Antibody variants against a Fis family transcriptional regulator

The target is a Fis family transcriptional regulator from Actinomycetes, possibly a single domain of it: MLSDREIAILEFERRWWLDTSAKNEHIRGEFGVDPVRYFQQLNRLIERPEALDFDPVLVRMLLRRRDEEL

The starting antibody Fv, numbered sequentially along its heavy (H:) and light (L:) chains, is: VH: QVQLVQSGAEVKKPGSSVKVSCKASGYNYSNFNFNWVRQAPGQGLEYLGIILRYYGVTNYNEKFKGRVTITADKSTSTAYMELSSLRSEDTAVYYCARINTDDLPGSKGKDVWGQGTMVTVSS VL: DVVMTQSPLSLPVTLGQPASISCRSSQSLLNDDGVQLLYWFQQRPGQSPRRLIYQASNRSSGVPDRFSGSGSGTDFTLKISRVEAEDVGVYYCMQSIDTDLTFGQGTKLEIK

In silico complex, binder last:
Amino acid sequence: MLSDREIAILEFERRWWLDTSAKNEHIRGEFGVDPVRYFQQLNRLIERPEALDFDPVLVRMLLRRRDEEL
Amino acid sequence: QVQLVQSGAEVKKPGSSVKVSCKASGYNYSNFNFNWVRQAPGQGLEYLGIILRYYGVTNYNEKFKGRVTITADKSTSTAYMELSSLRSEDTAVYYCARINTDDLPGSKGKDVWGQGTMVTVSS
Amino acid sequence: DVVMTQSPLSLPVTLGQPASISCRSSQSLLNDDGVQLLYWFQQRPGQSPRRLIYQASNRSSGVPDRFSGSGSGTDFTLKISRVEAEDVGVYYCMQSIDTDLTFGQGTKLEIK
Repeated sequence: MLSDREIAILEFERRWWLDTSAKNEHIRGEFGVDPVRYFQQLNRLIERPEALDFDPVLVRMLLRRRDEEL
Repeated sequence: QVQLVQSGAEVKKPGSSVKVSCKASGYNYSNFNFNWVRQAPGQGLEYLGIILRYYGVTNYNEKFKGRVTITADKSTSTAYMELSSLRSEDTAVYYCARINTDDLPGSKGKDVWGQGTMVTVSS
Repeated sequence: DVVMTQSPLSLPVTLGQPASISCRSSQSLLNDDGVQLLYWFQQRPGQSPRRLIYQASNRSSGVPDRFSGSGSGTDFTLKISRVEAEDVGVYYCMQSIDTDLTFGQGTKLEIK
């Protein structure tokens, strides 16, 4: 079961971010954490089966982008 | 298994810079984060900062801001820590490490540490 | 800066006896999600550190069950139920509530 915070992270990632600096400012404002902390959380979250069940299109896209860096 | 292998020991003069490398080998994710921690002889551990390579974000300990730069090279799976304007008190073993400090409940993950790099600063 | 204070700094222990190490922080390590952002590391002589405990009470993979962590807020404890010769080394607590991670001073465990 995903927490409200975990759901909020996935919903935040649904937005189209053109500028990394702007995204990081919104991360600080909406989540109250440093972007390093946010991305650590996101990276672990997208590996969980519960996240895939919540939004399979988003999660597969995020995993594909990350795995293509390999 | 993931291993972190660091560059060799260095002897430096005050005012110079040092750049320590940390190569990840074995199974790993391209989003592998790299923390840097140092330990002066006979002293405790002191945090320098982190890079999340895939996401392109860094955070430096405020104490070292302006002197430390952490970078990474995707093609070689290598992270680098550069410390400038060296002083004698920068003499330490410098470690790179993967330390999972995310604050999600149930976080696991095994930490991985490099073997350490001795940097000696003397005139 | 979050200040981490360990006691004792030197801990001689007889083999087979329990050991206990205290760690206190200058501010609460409890985050908004109810997670205690406190970690314990072991550094054996001549080796790199390794994590023993994450998030105050969870043992890392491969850590013997004689190690346990407890505590909350600002007061934390690492316990070894029966000290073995391989437990010799320096133990550090660490906080991650602040992105500037800080460690305690270390506790040197020795066999007497």

All structures and binding changes described here are computed predictions, not experimental observations.

What does H:Val57→Leu/L:Ser96→Tyr do? The valine rests against the target's Val36 and Phe39, and the serine's backbone hydrogen-bonds to target Arg37.

Prediction: The variant is a poorer predicted binder, so the start remains the working design. It cannot be placed reliably on the target. Both side chains grow, so crowding is plausible, but neither can be singled out.

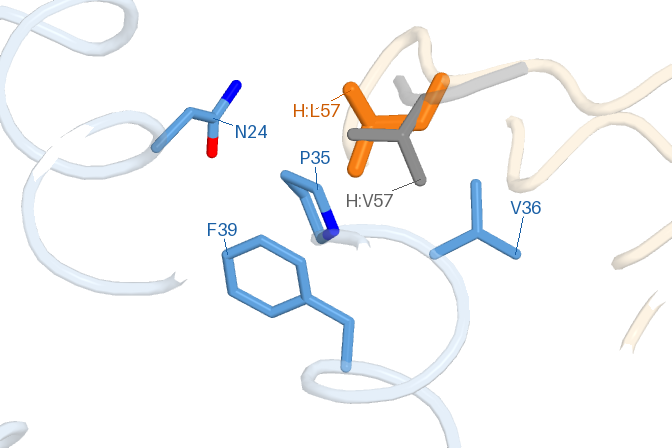
H:Val57→Leu, with the old side chain in gray, the new one in orange, and target Pro35, Val36 and Phe39 in blue. Dashes in these pictures mark polar contacts in a single prediction; a bond that most other predictions lack is treated as absent in the text.

How does H:Asp102→Ser/H:Leu104→Phe fare? The aspartate touches target Gln40 and forms a salt bridge with Arg44, while the leucine lies against Gln41 and Arg44.

Prediction: This is a poorer predicted binder, with an uncertain binding geometry. Serine cannot form a salt bridge, which may be the cost, though the bulkier phenylalanine could also contribute.

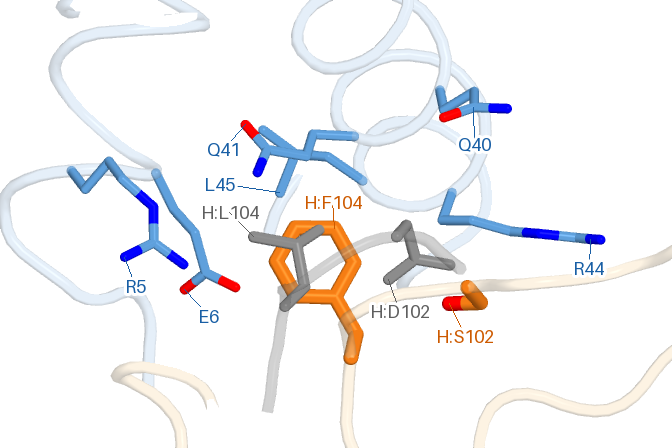
H:Asp102→Ser/H:Leu104→Phe beside target Gln40, Gln41 and Arg44.

What about H:Tyr55→Phe, which removes a hydroxyl? The tyrosine sits against target Phe39 and Asn43, hydrogen-bonding to the latter.

Prediction: Phenylalanine makes a poorer predicted binder. No dependable structure emerges, but the chemistry suggests that the bond to Asn43 matters.

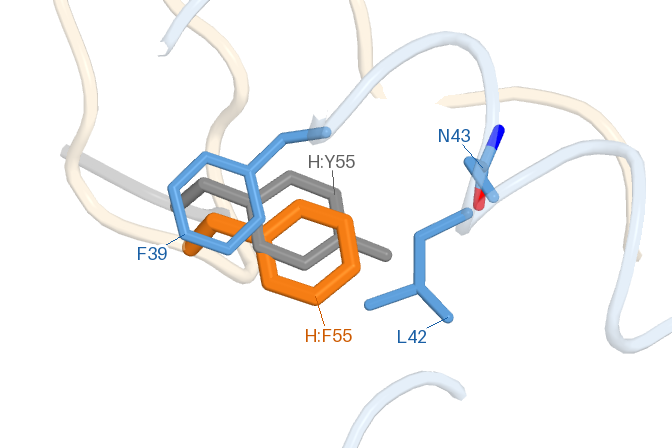
H:Tyr55→Phe beside target Phe39, Leu42 and Asn43.

What happens with H:Tyr54→Ala? This ring contacts target Arg65, Arg66 and Glu69, with a hydrogen bond to the Arg66 backbone.

Prediction: The variant is a better predicted binder and becomes the working design. Alanine only grazes Arg66 and Glu69, but H:Tyr55 now reaches Arg66, and H:Arg53 meets target Leu70 and bonds to the Glu69 backbone. Removing the ring may let its neighbours settle closer.

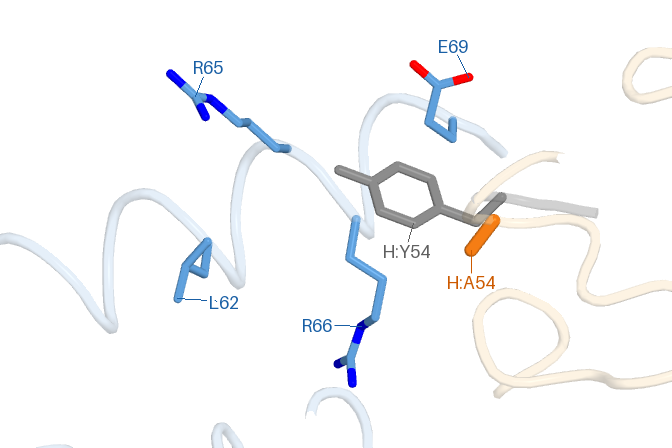
H:Tyr54→Ala beside target Arg65, Arg66 and Glu69.

How does H:Ser30→Glu compare? In the working design, the serine just brushes target Arg66 and Leu70.

Prediction: It is a comparable predicted binder, and serine stays. Glutamate finds no lasting target contact, so its charge apparently goes unused.

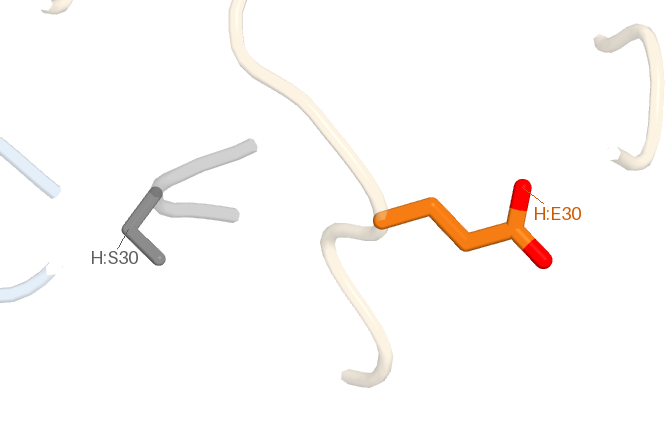
H:Ser30→Glu, with the old binder overlaid on the new pose and no target residue close enough to draw.

What does L:Asp98→Glu/L:Asp100→Ser do? The first aspartate grazes target Arg37, and the second has no stable target contact.

Prediction: The pair gives a better predicted binder and is carried forward. The backbone of L:Glu98 hydrogen-bonds to Arg37, while L:Ser100 stays unengaged. H:Asn59 gains a bond to target Asp34 and L:Thr99 meets Val36, though H:Arg53 loses Leu70. The light-chain loop may sit more favorably, through either mutation or both.

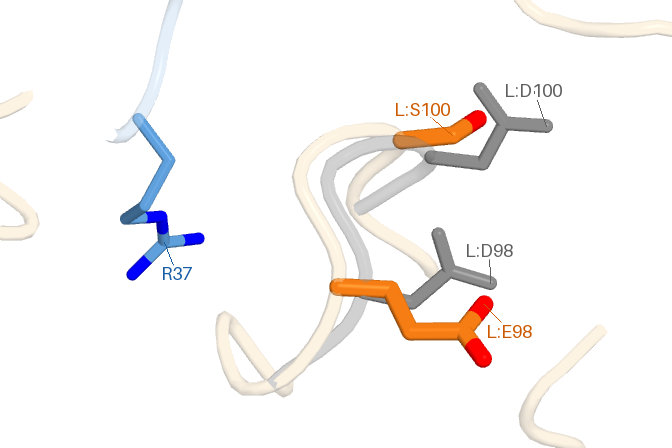
L:Asp98→Glu/L:Asp100→Ser with target Arg37.

What follows from H:Tyr29→Leu/H:Arg53→Leu? The tyrosine has no consistent target contact, and the arginine only skims target Glu69 and Leu70.

Prediction: A far better predicted binder results, and it becomes the working design. H:Leu53 nestles against Leu70, a plausible hydrophobic gain, although H:Leu29, still unengaged, could help indirectly. Elsewhere, H:Asn31 bonds to target Asn43 and H:Val57 reaches Pro35. H:Lys74 trades its Glu69 salt bridge for a bond to the Arg65 backbone, and H:Asp103 loses its bond to Gln41.

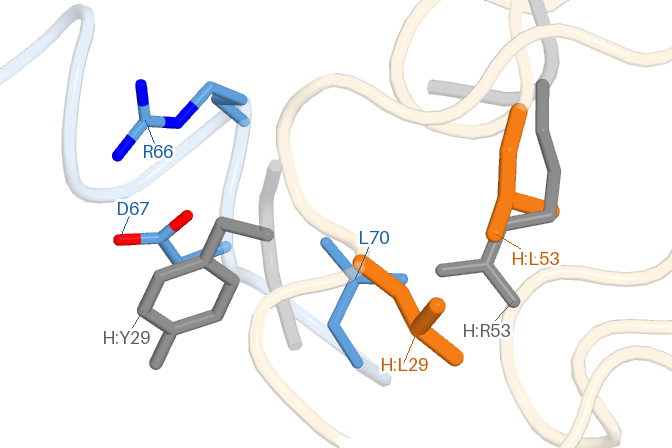
H:Tyr29→Leu/H:Arg53→Leu with target Arg66, Asp67 and Leu70.

How does H:Tyr55→Trp fare? The tyrosine now touches target Phe39, Asn43 and Arg66, and still hydrogen-bonds to Asn43.

Prediction: The variant is about as good a predicted binder, so tyrosine stays. Tryptophan keeps those contacts and adds target Leu42. Unlike phenylalanine, its side chain can donate a hydrogen bond, which may be why it is tolerated.

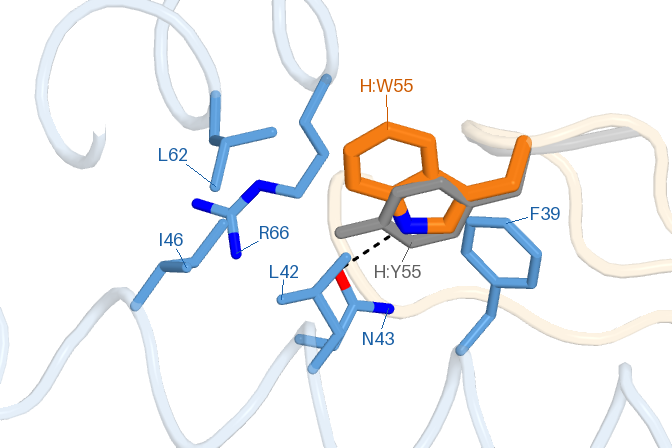
H:Tyr55→Trp beside target Phe39, Leu42, Asn43 and Arg66.

What about H:Ser30→Arg? The serine currently rests against target Arg66.

Prediction: Predicted binding is essentially unchanged, and the mutation is not kept. Arginine forms a salt bridge with target Asp67 but also lies against the positive Arg66, so attraction and repulsion may cancel.

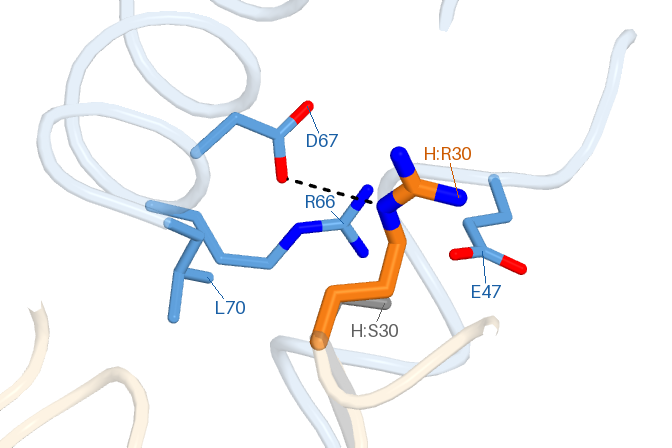
H:Ser30→Arg beside target Arg66, Asp67 and Leu70.

What happens with H:Leu53→Phe/H:Gly106→Asp? The leucine contacts target Leu70, while the glycine has no regular target partner.

Prediction: Together they make a poorer predicted binder. Neither new residue engages the target, and H:Lys74 loses Leu70 along with its bonds to the target backbone at Arg65 and Glu68. The ring may fit this spot badly, though the pair cannot establish that.

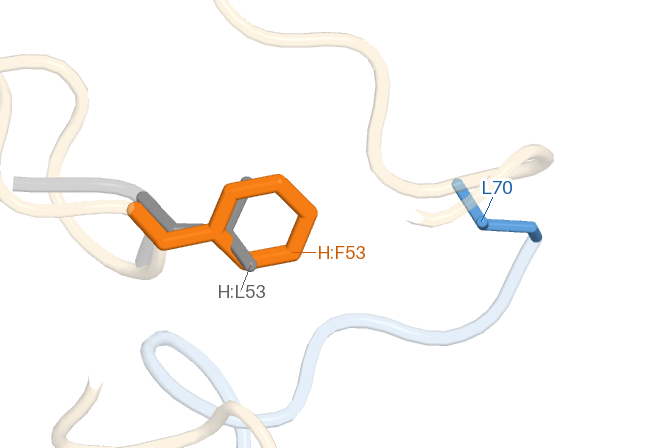
H:Leu53→Phe with target Leu70.

How does H:Asn31→Ser/H:Leu52→Ser compare? The asparagine hydrogen-bonds to target Asn43, and the leucine covers Val36, Phe39 and Gln40.

Prediction: This variant is a poorer predicted binder. H:Ser31 scarcely reaches Asn43, and H:Ser52 holds no contact. Both are probably too short, and their effects cannot be separated.

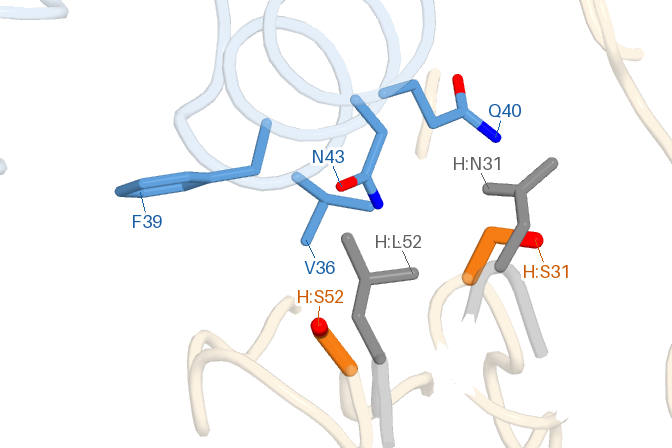
H:Asn31→Ser/H:Leu52→Ser with target Val36, Phe39, Gln40 and Asn43.

What does H:Leu53→Val/L:Glu98→Gln do? The leucine leans on target Leu70, and the glutamate's backbone bonds to target Arg37.

Prediction: The result is a far poorer predicted binder. Glutamine keeps the backbone bond, but valine loses Leu70. Among other shifts, H:Asn31 moves its bond from target Asn43 to Glu47, H:Ser30 leaves Arg66 and H:Val57 leaves Pro35. Valine's shorter reach, the lost negative charge near Arg37, or both could be responsible.

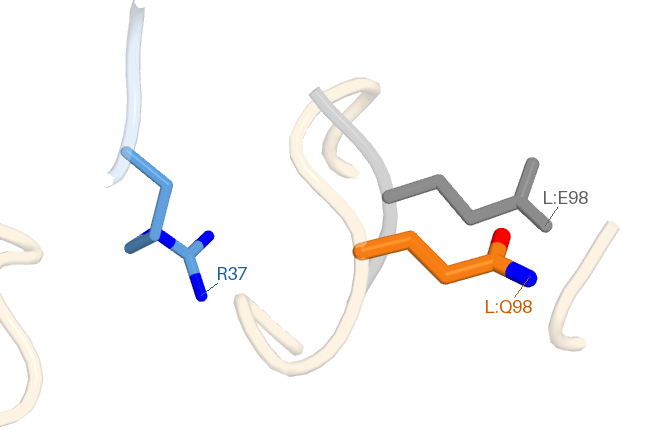
L:Glu98→Gln beside target Arg37.

What follows from H:Val57→Trp/H:Asn59→Tyr? The valine touches target Pro35, Val36 and Phe39, and the asparagine hydrogen-bonds to Asp34.

Prediction: These give a far poorer predicted binder with no reliable placement. The large rings may not fit against the start of this target helix.

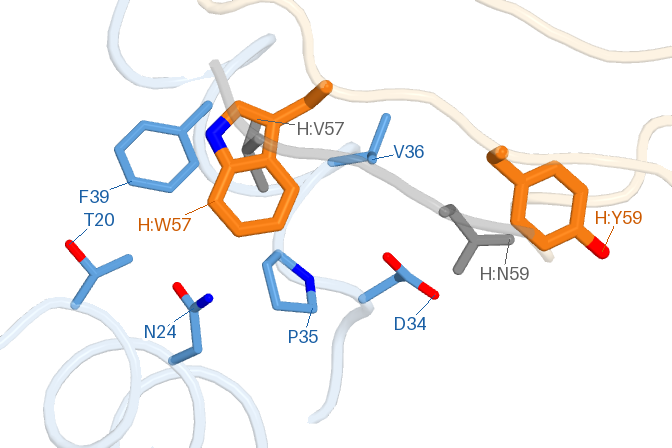
H:Val57→Trp/H:Asn59→Tyr with target Asp34, Pro35, Val36 and Phe39.

How does H:Leu52→Asn/L:Glu98→Arg fare? The leucine lies across target Val36, Phe39 and Gln40, and the glutamate holds Arg37 through its backbone.

Prediction: It is a far poorer predicted binder. H:Asn52 gives up the leucine's contacts and only brushes target Asn43, which H:Asn31 now presses against. L:Arg98 keeps the backbone bond. Lost hydrophobic contact is a likely cause, possibly compounded by positive charge near Arg37.

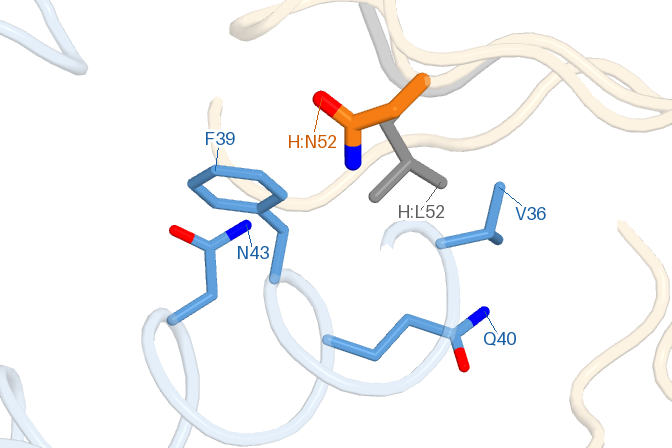
H:Leu52→Asn with target Val36, Phe39, Gln40 and Asn43.

What does H:Leu53→Phe do alone? The leucine's partner is still target Leu70.

Prediction: The single mutation yields a poorer predicted binder. Phenylalanine loses Leu70, and H:Lys74 loses its bonds to the target backbone at Arg65, Arg66 and Glu68. Since valine also misses Leu70, shape seems to matter as well as hydrophobicity.

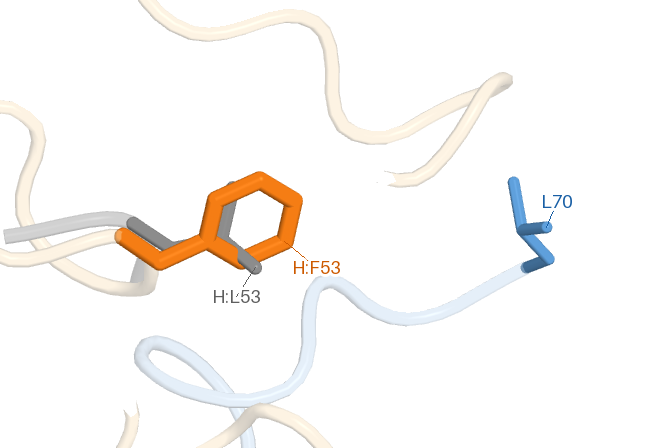
H:Leu53→Phe shown with target Leu70.

What about H:Ile50→Val/H:Asp102→Thr? The isoleucine touches target Val36, and the aspartate forms a salt bridge with Arg44.

Prediction: This is a poorer predicted binder, and the working design stands. Valine retains Val36, whereas threonine hardly reaches Arg44, making the lost salt bridge the likelier explanation.

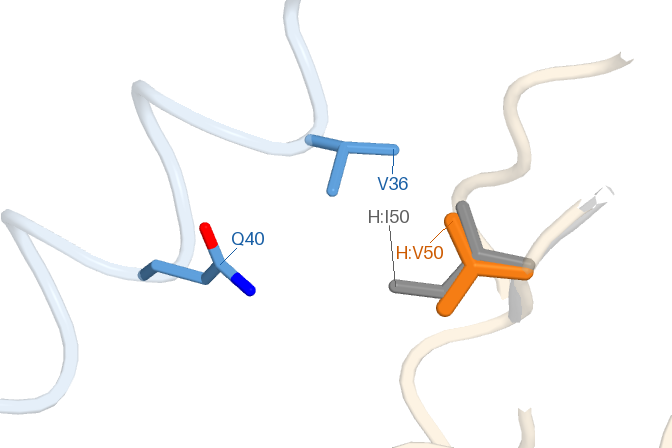
H:Ile50→Val beside target Val36 and Gln40.

The best design of the series carries H:Tyr29→Leu/H:Arg53→Leu/H:Tyr54→Ala/L:Asp98→Glu/L:Asp100→Ser. It is a far better predicted binder than the start, with a confidently modelled interface. Its sequence is: VH: QVQLVQSGAEVKKPGSSVKVSCKASGYNLSNFNFNWVRQAPGQGLEYLGIILLAYGVTNYNEKFKGRVTITADKSTSTAYMELSSLRSEDTAVYYCARINTDDLPGSKGKDVWGQGTMVTVSS VL: DVVMTQSPLSLPVTLGQPASISCRSSQSLLNDDGVQLLYWFQQRPGQSPRRLIYQASNRSSGVPDRFSGSGSGTDFTLKISRVEAEDVGVYYCMQSIETSLTFGQGTKLEIK

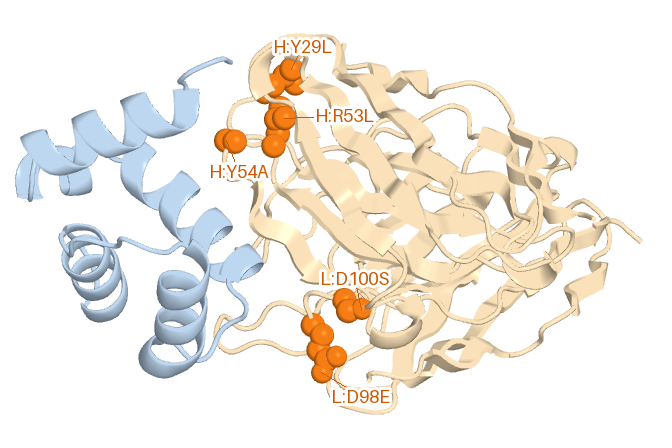
The final complex, with the target in pale blue, the binder in pale orange and side chains that differ from the start as orange spheres.

The predictions favor moderately sized hydrophobic side chains over the target's Val36 and Phe39, a patch covered by H:Ile50, H:Leu52 and H:Val57. Beside them, H:55 suits a ring that can hydrogen-bond to target Asn43, either tyrosine or tryptophan. At the target's C-terminal end, they favor leucine at H:53 against Leu70 and a small residue at H:54, with the framework residue H:Lys74 bonding to the target backbone.

Polar contacts complete the modelled interface: H:Asp102 and H:Asp103 pair with target Arg44, H:Asn31 with Asn43, H:Asn59 with Asp34, and the backbones of L:Ser96 and L:Glu98 with Arg37. Neither charge tried at H:30 helps. The clearest thing to avoid is phenylalanine at H:53 or H:55. Paired mutations also argue, less directly, against valine at H:53, small polar residues at H:52, more bulk at H:57 and H:59, and removing the negative charge at H:102 or L:98.